User: What surface does the binder cover on this DUF2441 domain-containing protein from Allisonella histaminiformans?

Target sequence: MNLVKDKIFYHLDTKNFFEPGKSYSIGEKHNPFFAFYERFVPGVMTISNKPNDLMHEMMKYIRERIYEDERLKINPALPSRLKCLWVLPEEHLAERLQYWTGQLNSRKLVKLSCSGNVHRADQRFLLTQPFNFPMQRYMSHKYWSGEMMDEINQTANEEILFTGEIKVLEIMPINL

Starting minibinder: NFRKQLKFLLSNDGEDFESIYKFMLEMYEEMKEFKKENNDDEGEISPEVLKIFLKYFKKILEVLEKEIEKDKKK

Computed backbone of the complex, before any changes:
Amino acid sequence: MNLVKDKIFYHLDTKNFFEPGKSYSIGEKHNPFFAFYERFVPGVMTISNKPNDLMHEMMKYIRERIYEDERLKINPALPSRLKCLWVLPEEHLAERLQYWTGQLNSRKLVKLSCSGNVHRADQRFLLTQPFNFPMQRYMSHKYWSGEMMDEINQTANEEILFTGEIKVLEIMPINL
Amino acid sequence: NFRKQLKFLLSNDGEDFESIYKFMLEMYEEMKEFKKENNDDEGEISPEVLKIFLKYFKKILEVLEKEIEKDKKK
Repeated sequence: MNLVKDKIFYHLDTKNFFEPGKSYSIGEKHNPFFAFYERFVPGVMTISNKPNDLMHEMMKYIRERIYEDERLKINPALPSRLKCLWVLPEEHLAERLQYWTGQLNSRKLVKLSCSGNVHRADQRFLLTQPFNFPMQRYMSHKYWSGEMMDEINQTANEEILFTGEIKVLEIMPINL
Repeated sequence: NFRKQLKFLLSNDGEDFESIYKFMLEMYEEMKEFKKENNDDEGEISPEVLKIFLKYFKKILEVLEKEIEKDKKK
């Protein structure tokens, strides 16, 4: 099921971008995680001066370009990782938030009404280090197929990509 | 740490990625040499380190685009 209408999702907002009662269109611009990769504009985004961190960013860019190419081959209508919003389903929300404890100190939980395209994927198919193109293509194909690696760790490893129209219903602070 | 990882990947005959791994290793070594010479260890990316990064980014992007284009044409 790739299309939703007025479906409730949640988003962990680390940028304080969303405002209550406002509507947004998701999918035309690169999301904040990938905007700088197309331009590499100094001062727009903090980039580490350390070679190891820069190598990691380059590896991440290579991965994302291969995954985007696989998306376009499999189904161009799927939400692009480069332009999507990551959302959490309402089901098992409390459990899902427990897995994000390390990130909750600086985040707000945004409740959304979403109408558009969704893709459910297992984040364990995101190959964190490049091996070779056949392996990257295999793992990205699994990611875009929506296959879950197993049944026992789905809540902890599920990610949902969304593109389309959203309305911000509520913003709740997550502090501790 | 990444130097060892990159050399390991090269030694495992990653044909499709070989040029990319070589460029990444060259970039890493060039950045390390510049930072050692100039004591440039912290803060936001300096203009000189950024130039090195962008130089190799262009080389890597050319290889990636060629691989992507081959898949689209067939």

Expert: It covers a largely hydrophobic helical face, including target L54, M55, M58 and I62, along with loops around N49 and F133 and a charged edge at R65, D69, K73 and R137. All structures and outcomes here are computed, and none is tested by experiment.

User: Does I45L in the binder tend to improve or spoil binding?

Expert: It is predicted to improve it, and the mutant becomes the running best. Both side chains rest against target I47 and L54, though this loop residue loses its backbone hydrogen bond to I47. Leucine's branching may simply fit better.

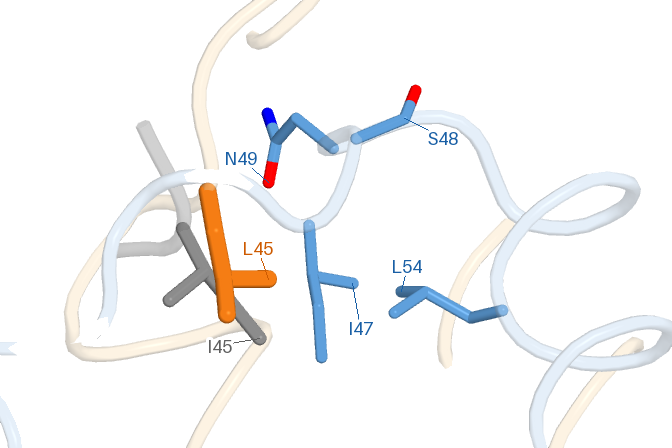
I45L beside target I47, N49 and L54, with the old side chain gray, the new one orange and target residues blue. Dashes in these pictures mark polar contacts in a single prediction; the discussion ignores those that don't recur across predictions.

User: Would E42D hurt the binder's grip?

Expert: No, predicted binding holds steady, so the change is not kept. The loop glutamate only grazes target N49, while the shorter aspartate lies against K50. Binder K72 loses a salt bridge to target D69, perhaps offsetting any gain.

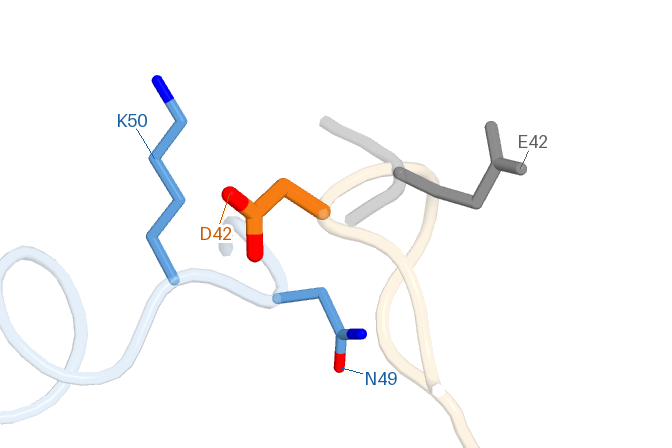
E42D with target N49 and K50.

User: Could L64R cost the binder some grip?

Expert: Yes, the modelled grip loosens sharply, and the change is dropped. Leucine on the third helix nestles against target I62, R65 and I66, whereas the mutant has no reliable placement. Arginine is probably too long for this spot, and it brings positive charge near R65.

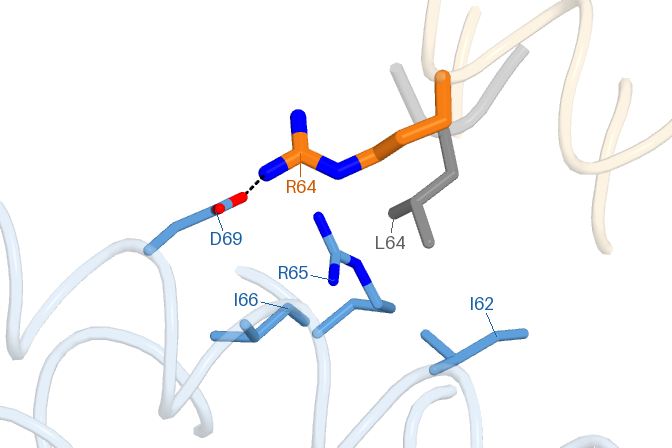
L64R with target I62, R65, I66 and D69.

User: What is the expected effect of Y56S?

Expert: It is expected to diminish binding greatly, leaving no convincing bound arrangement. The tyrosine only brushes target M58, so contacts do not explain this. Its ring may support the binder's own fold, and it stays.

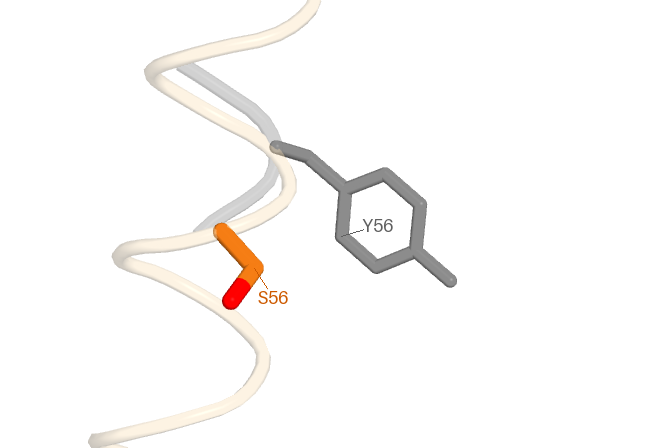
Y56S, with the mutant overlaid on the earlier pose and no target residue near enough to draw.

User: Does K35I help or harm binding?

Expert: It harms predicted binding badly and is discarded. Lysine on the second helix hydrogen-bonds to the backbone of target N49 and leans on P51. Isoleucine's side chain cannot donate that bond, which may be why the mutant finds no dependable position.

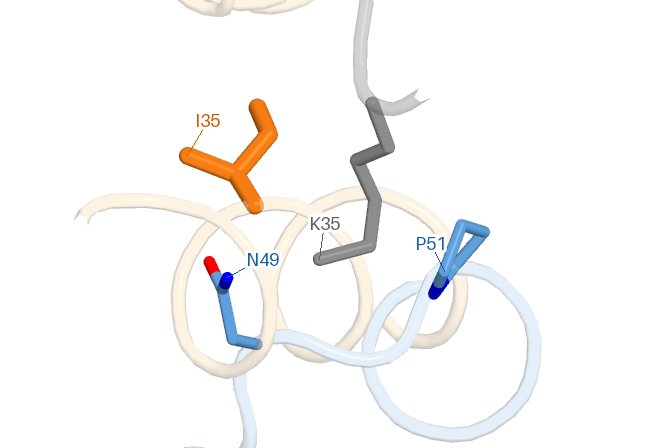
K35I, overlaid on the earlier pose, with target N49 and P51.

User: Would F2L weaken the binder's hold?

Expert: No, the hold should stay about the same in the prediction, and F2 remains. Phenylalanine on the first helix touches target M55, while leucine reaches N52, M55 and M59. Binder D71 loses contact with target F133. Either hydrophobic side chain seems adequate here.

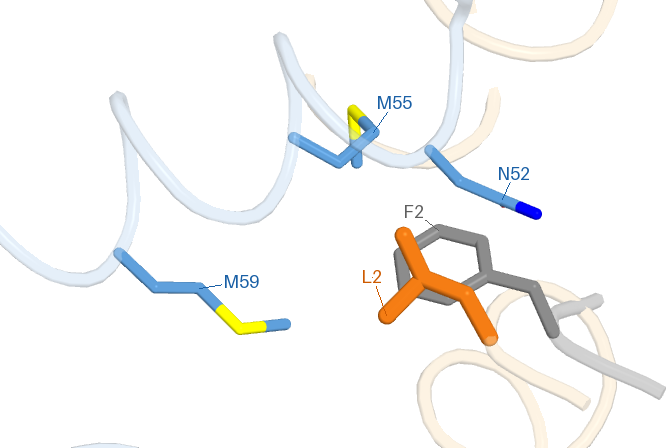
F2L with target N52, M55 and M59.

User: Could G14D loosen the grip?

Expert: No, the computed grip tightens, making this the running best. The loop glycine skims target N132, and aspartate only skims N132, F133 and P134. Elsewhere, binder I20 and L64 meet target F133, and binder E67 forms a salt bridge with target R137. Binder F17 leaves target I66, and binder Y21 leaves target F131. The benefit may come from reseating the binder.

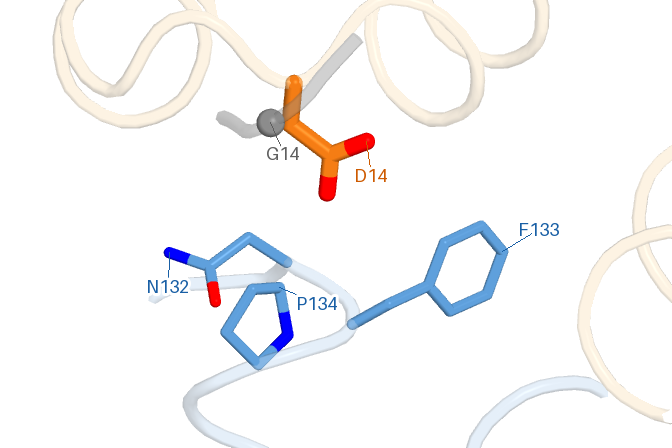
G14D with target N132, F133 and P134.

User: What should D41Y do to binding?

Expert: It is expected to reduce binding steeply, so D41 stays. The aspartate's backbone hydrogen-bonds to target N49. Tyrosine makes no lasting contact, and neighbouring binder D40 also loses its bond to N49. The bulky ring plausibly disturbs the loop's shape.

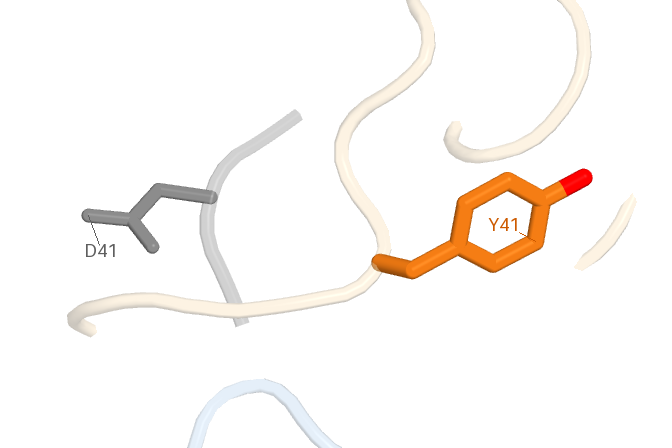
D41Y, with the old binder overlaid on the new pose and no target residue near enough to draw.

User: Does F53M tend to improve or spoil binding?

Expert: It spoils predicted binding severely and is not adopted. Phenylalanine on the third helix covers target L54 and M58, but methionine sits against P51 and L54. Despite new contacts from binder D14 and L45, binder D40 and S46 lose their hydrogen bonds to target N49. The rigid ring may hold this region in register.

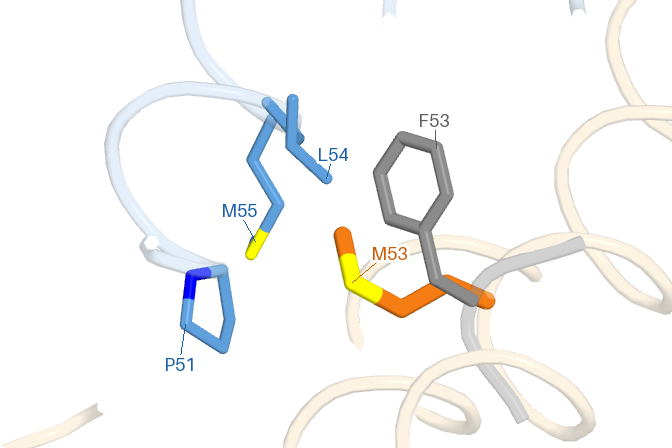
F53M, with the old binder overlaid on the new pose, beside target P51, L54 and M55.

User: Would E42D+D71E hurt the grip?

Expert: No, it is predicted to improve it, and both changes enter the running best. D42 again lies against target K50. At the third helix's end, E71 keeps the salt bridge to target K73 and still touches R137, though without a salt bridge. It also escapes the aspartate's closeness to the negative target residues D69 and E70. That relief could matter, but D71E is not tried alone, so the gain belongs to the pair.

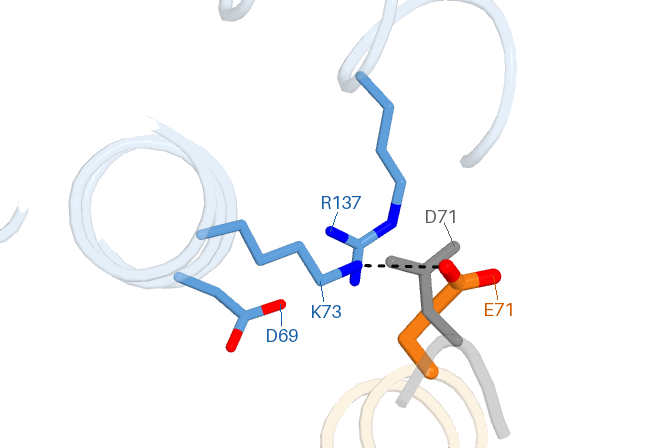
D71E with target D69, K73 and R137.

User: Could M27W cost some grip?

Expert: Yes, the modelled grip slackens greatly, so M27 stays. Methionine on the second helix fits against target M55 and M58, while tryptophan meets P51, L54 and M55. Binder Q5, L9 and M31 lose contact with target Q129, F131 and L54, respectively, suggesting that the large ring displaces the binder.

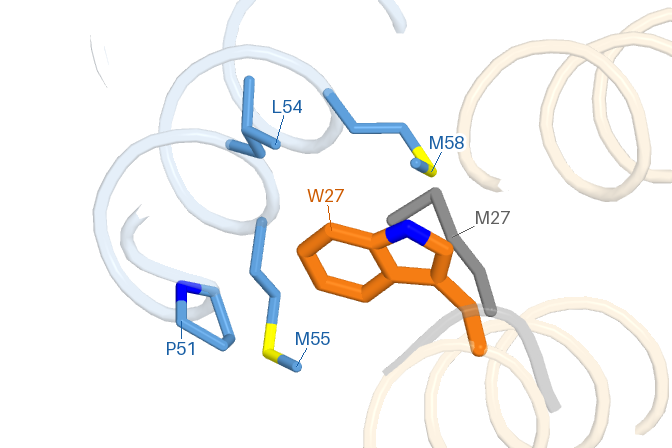
M27W with target P51, L54, M55 and M58.

User: What effect is expected from K72R?

Expert: Essentially none is expected, and the running best stands. Lysine near the binder's end hardly reaches target D69. Arginine forms a salt bridge with it, but binder L9 loses target F131. A charge pair at the rim may add little because water competes for it.

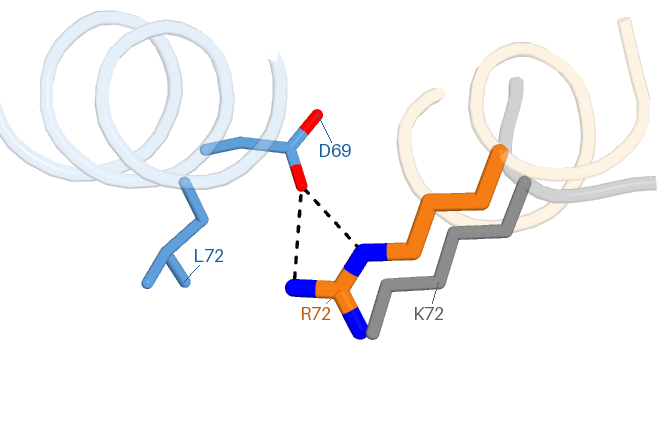
K72R with target D69 and L72.

User: Does K35I+G43D improve or spoil binding?

Expert: It spoils it heavily in the prediction, with no trustworthy placement, and neither change is kept. In the running best, binder K35 and the backbone of binder G43 both hydrogen-bond to the backbone of target N49. K35I is already damaging alone, so G43D cannot be judged separately.

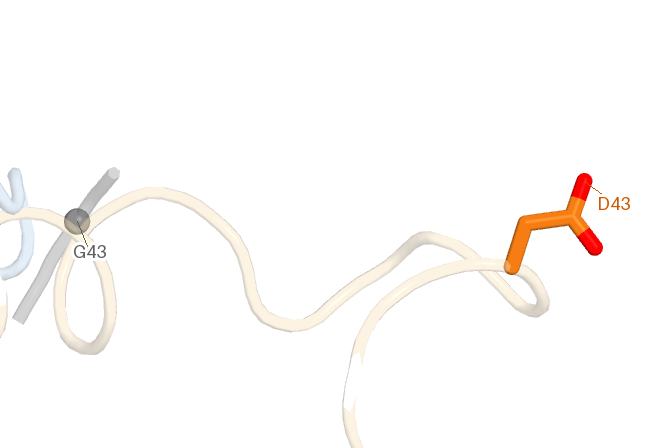
G43D, with the mutant overlaid on the earlier pose and no target residue near enough to draw.

User: Would E65N weaken binding?

Expert: No, computed binding stays roughly level, and E65 is retained. On the third helix, a salt bridge to target R65 becomes a hydrogen bond, while binder F2, Q5 and F17 shed some contacts. A neutral polar partner apparently serves that arginine about as well.

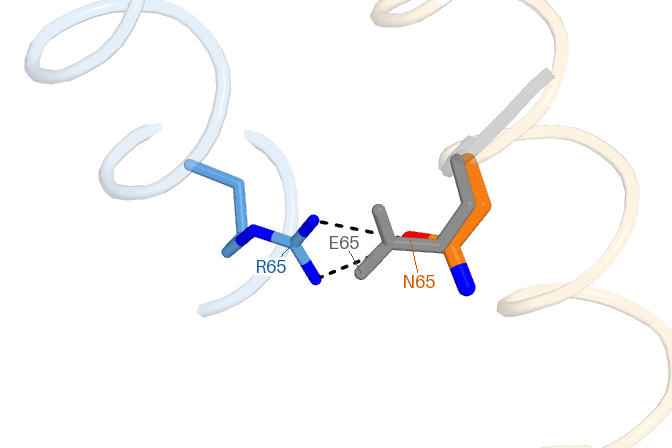
E65N with target R65.

User: Could F17L+L64W loosen the grip?

Expert: Yes, the predicted grip loosens drastically, and the pair is set aside. Binder F17, on the second helix, spans target I62 and the loop from P130 to F133, but leucine keeps only F133. Tryptophan at binder position 64 retains target R65, I66 and F133 while losing Y61 and I62. Binder Q5 and D14 lose hydrogen bonds too. Either change could be responsible.

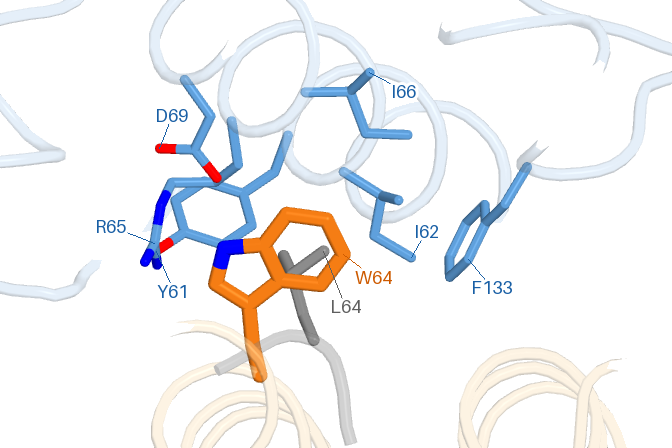
L64W with target Y61, I62, R65, I66 and F133.

User: What is the expected effect of L64F?

Expert: It is expected to diminish binding greatly, so leucine stays. Phenylalanine keeps target I62, R65 and I66 but gives up Y61 and F133. Binder K32 gains target P51, while binder Q5 and D14 again lose hydrogen bonds. Every larger residue tried here accompanies a steep fall, suggesting that size and shape matter as well as hydrophobicity.

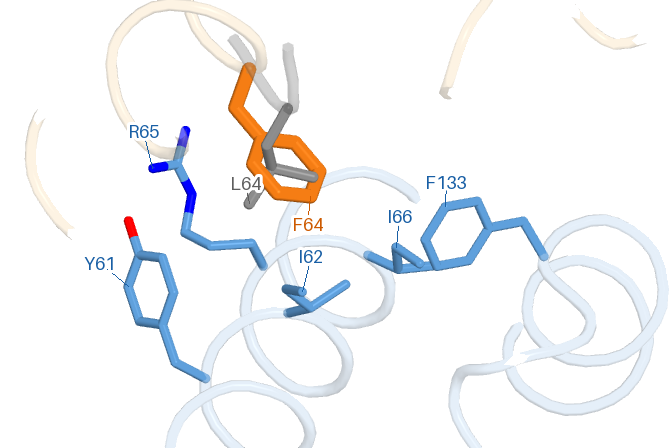
L64F with target Y61, I62, R65, I66 and F133.

User: Does F2M+M27W help or harm binding?

Expert: It harms modelled binding greatly, and both changes are dropped. Binder F2 and M27 normally flank target M55, also reaching M59 and M58, respectively, but the mutant has no credible bound arrangement. M27W is harmful alone, leaving F2M's role unknown.

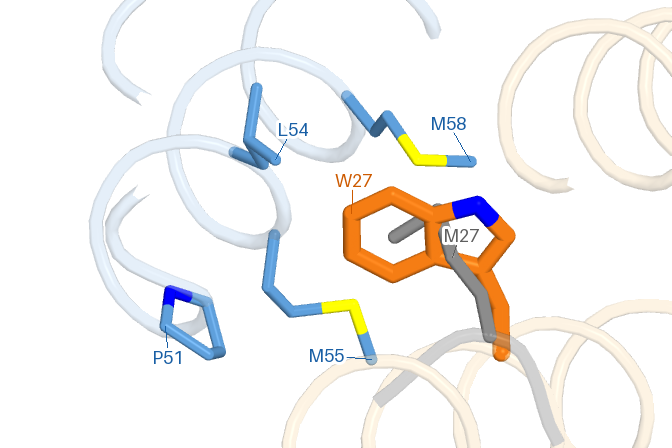
M27W with target P51, L54, M55 and M58.

User: Would D14Y hurt the grip?

Expert: Yes, it is predicted to weaken binding, so aspartate stays. In the running best, binder D14 touches target N132 and hydrogen-bonds to the backbone of F133. Tyrosine bonds to N132 instead and touches P134. Some contacts appear elsewhere, but binder D16 loses target F133, and binder E71 nears the like charge of target D69. A short polar side chain seems to seat this loop better.

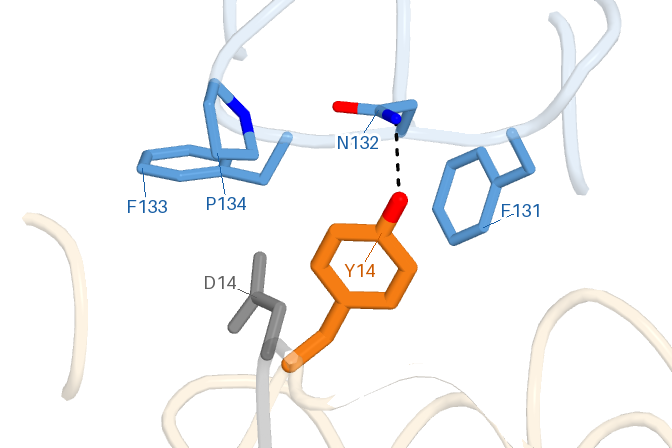
D14Y with target F131, N132, F133 and P134.

User: Which design is best overall, and what does this target want from a binder?

Expert: The best carries G14D+E42D+I45L+D71E. It is predicted to bind far better than the start, with a confidently modelled interface.

Final sequence: NFRKQLKFLLSNDDEDFESIYKFMLEMYEEMKEFKKENNDDDGELSPEVLKIFLKYFKKILEVLEKEIEKEKKK

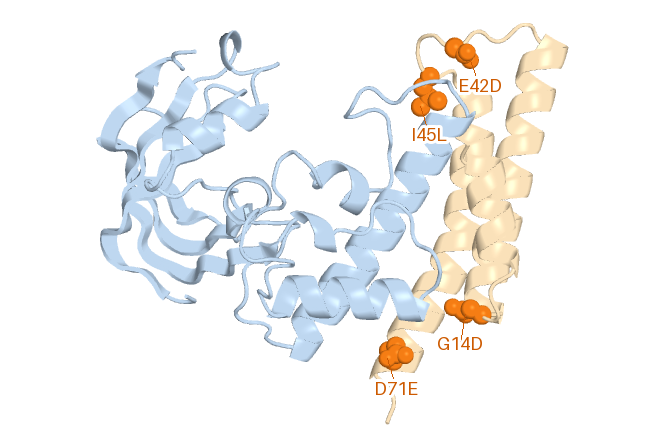
The final complex, with the target pale blue, the binder pale orange and side chains that differ from the start as orange spheres.

The predictions favor closely fitted hydrophobic side chains on the target's helical face: binder M27 against target M55 and M58, binder F53 against target L54 and M58, and binder L64 among target Y61, I62, I66 and F133. They also favor leucine at binder position 45 and keeping Y56, although it contacts little.

At the target's loops, they favor binder K35 and D41 bonding to N49, and binder D14 beside F133, where binder F17 also packs. The charged edge accommodates glutamate at binder position 71, favored together with D42, while binder positions 2, 65 and 72 tolerate the single changes tried.

The predictions argue against larger residues at binder positions 27 and 64, tyrosine at 14 or 41, removing the rings at 53 or 56, and losing the hydrogen-bond donor at 35.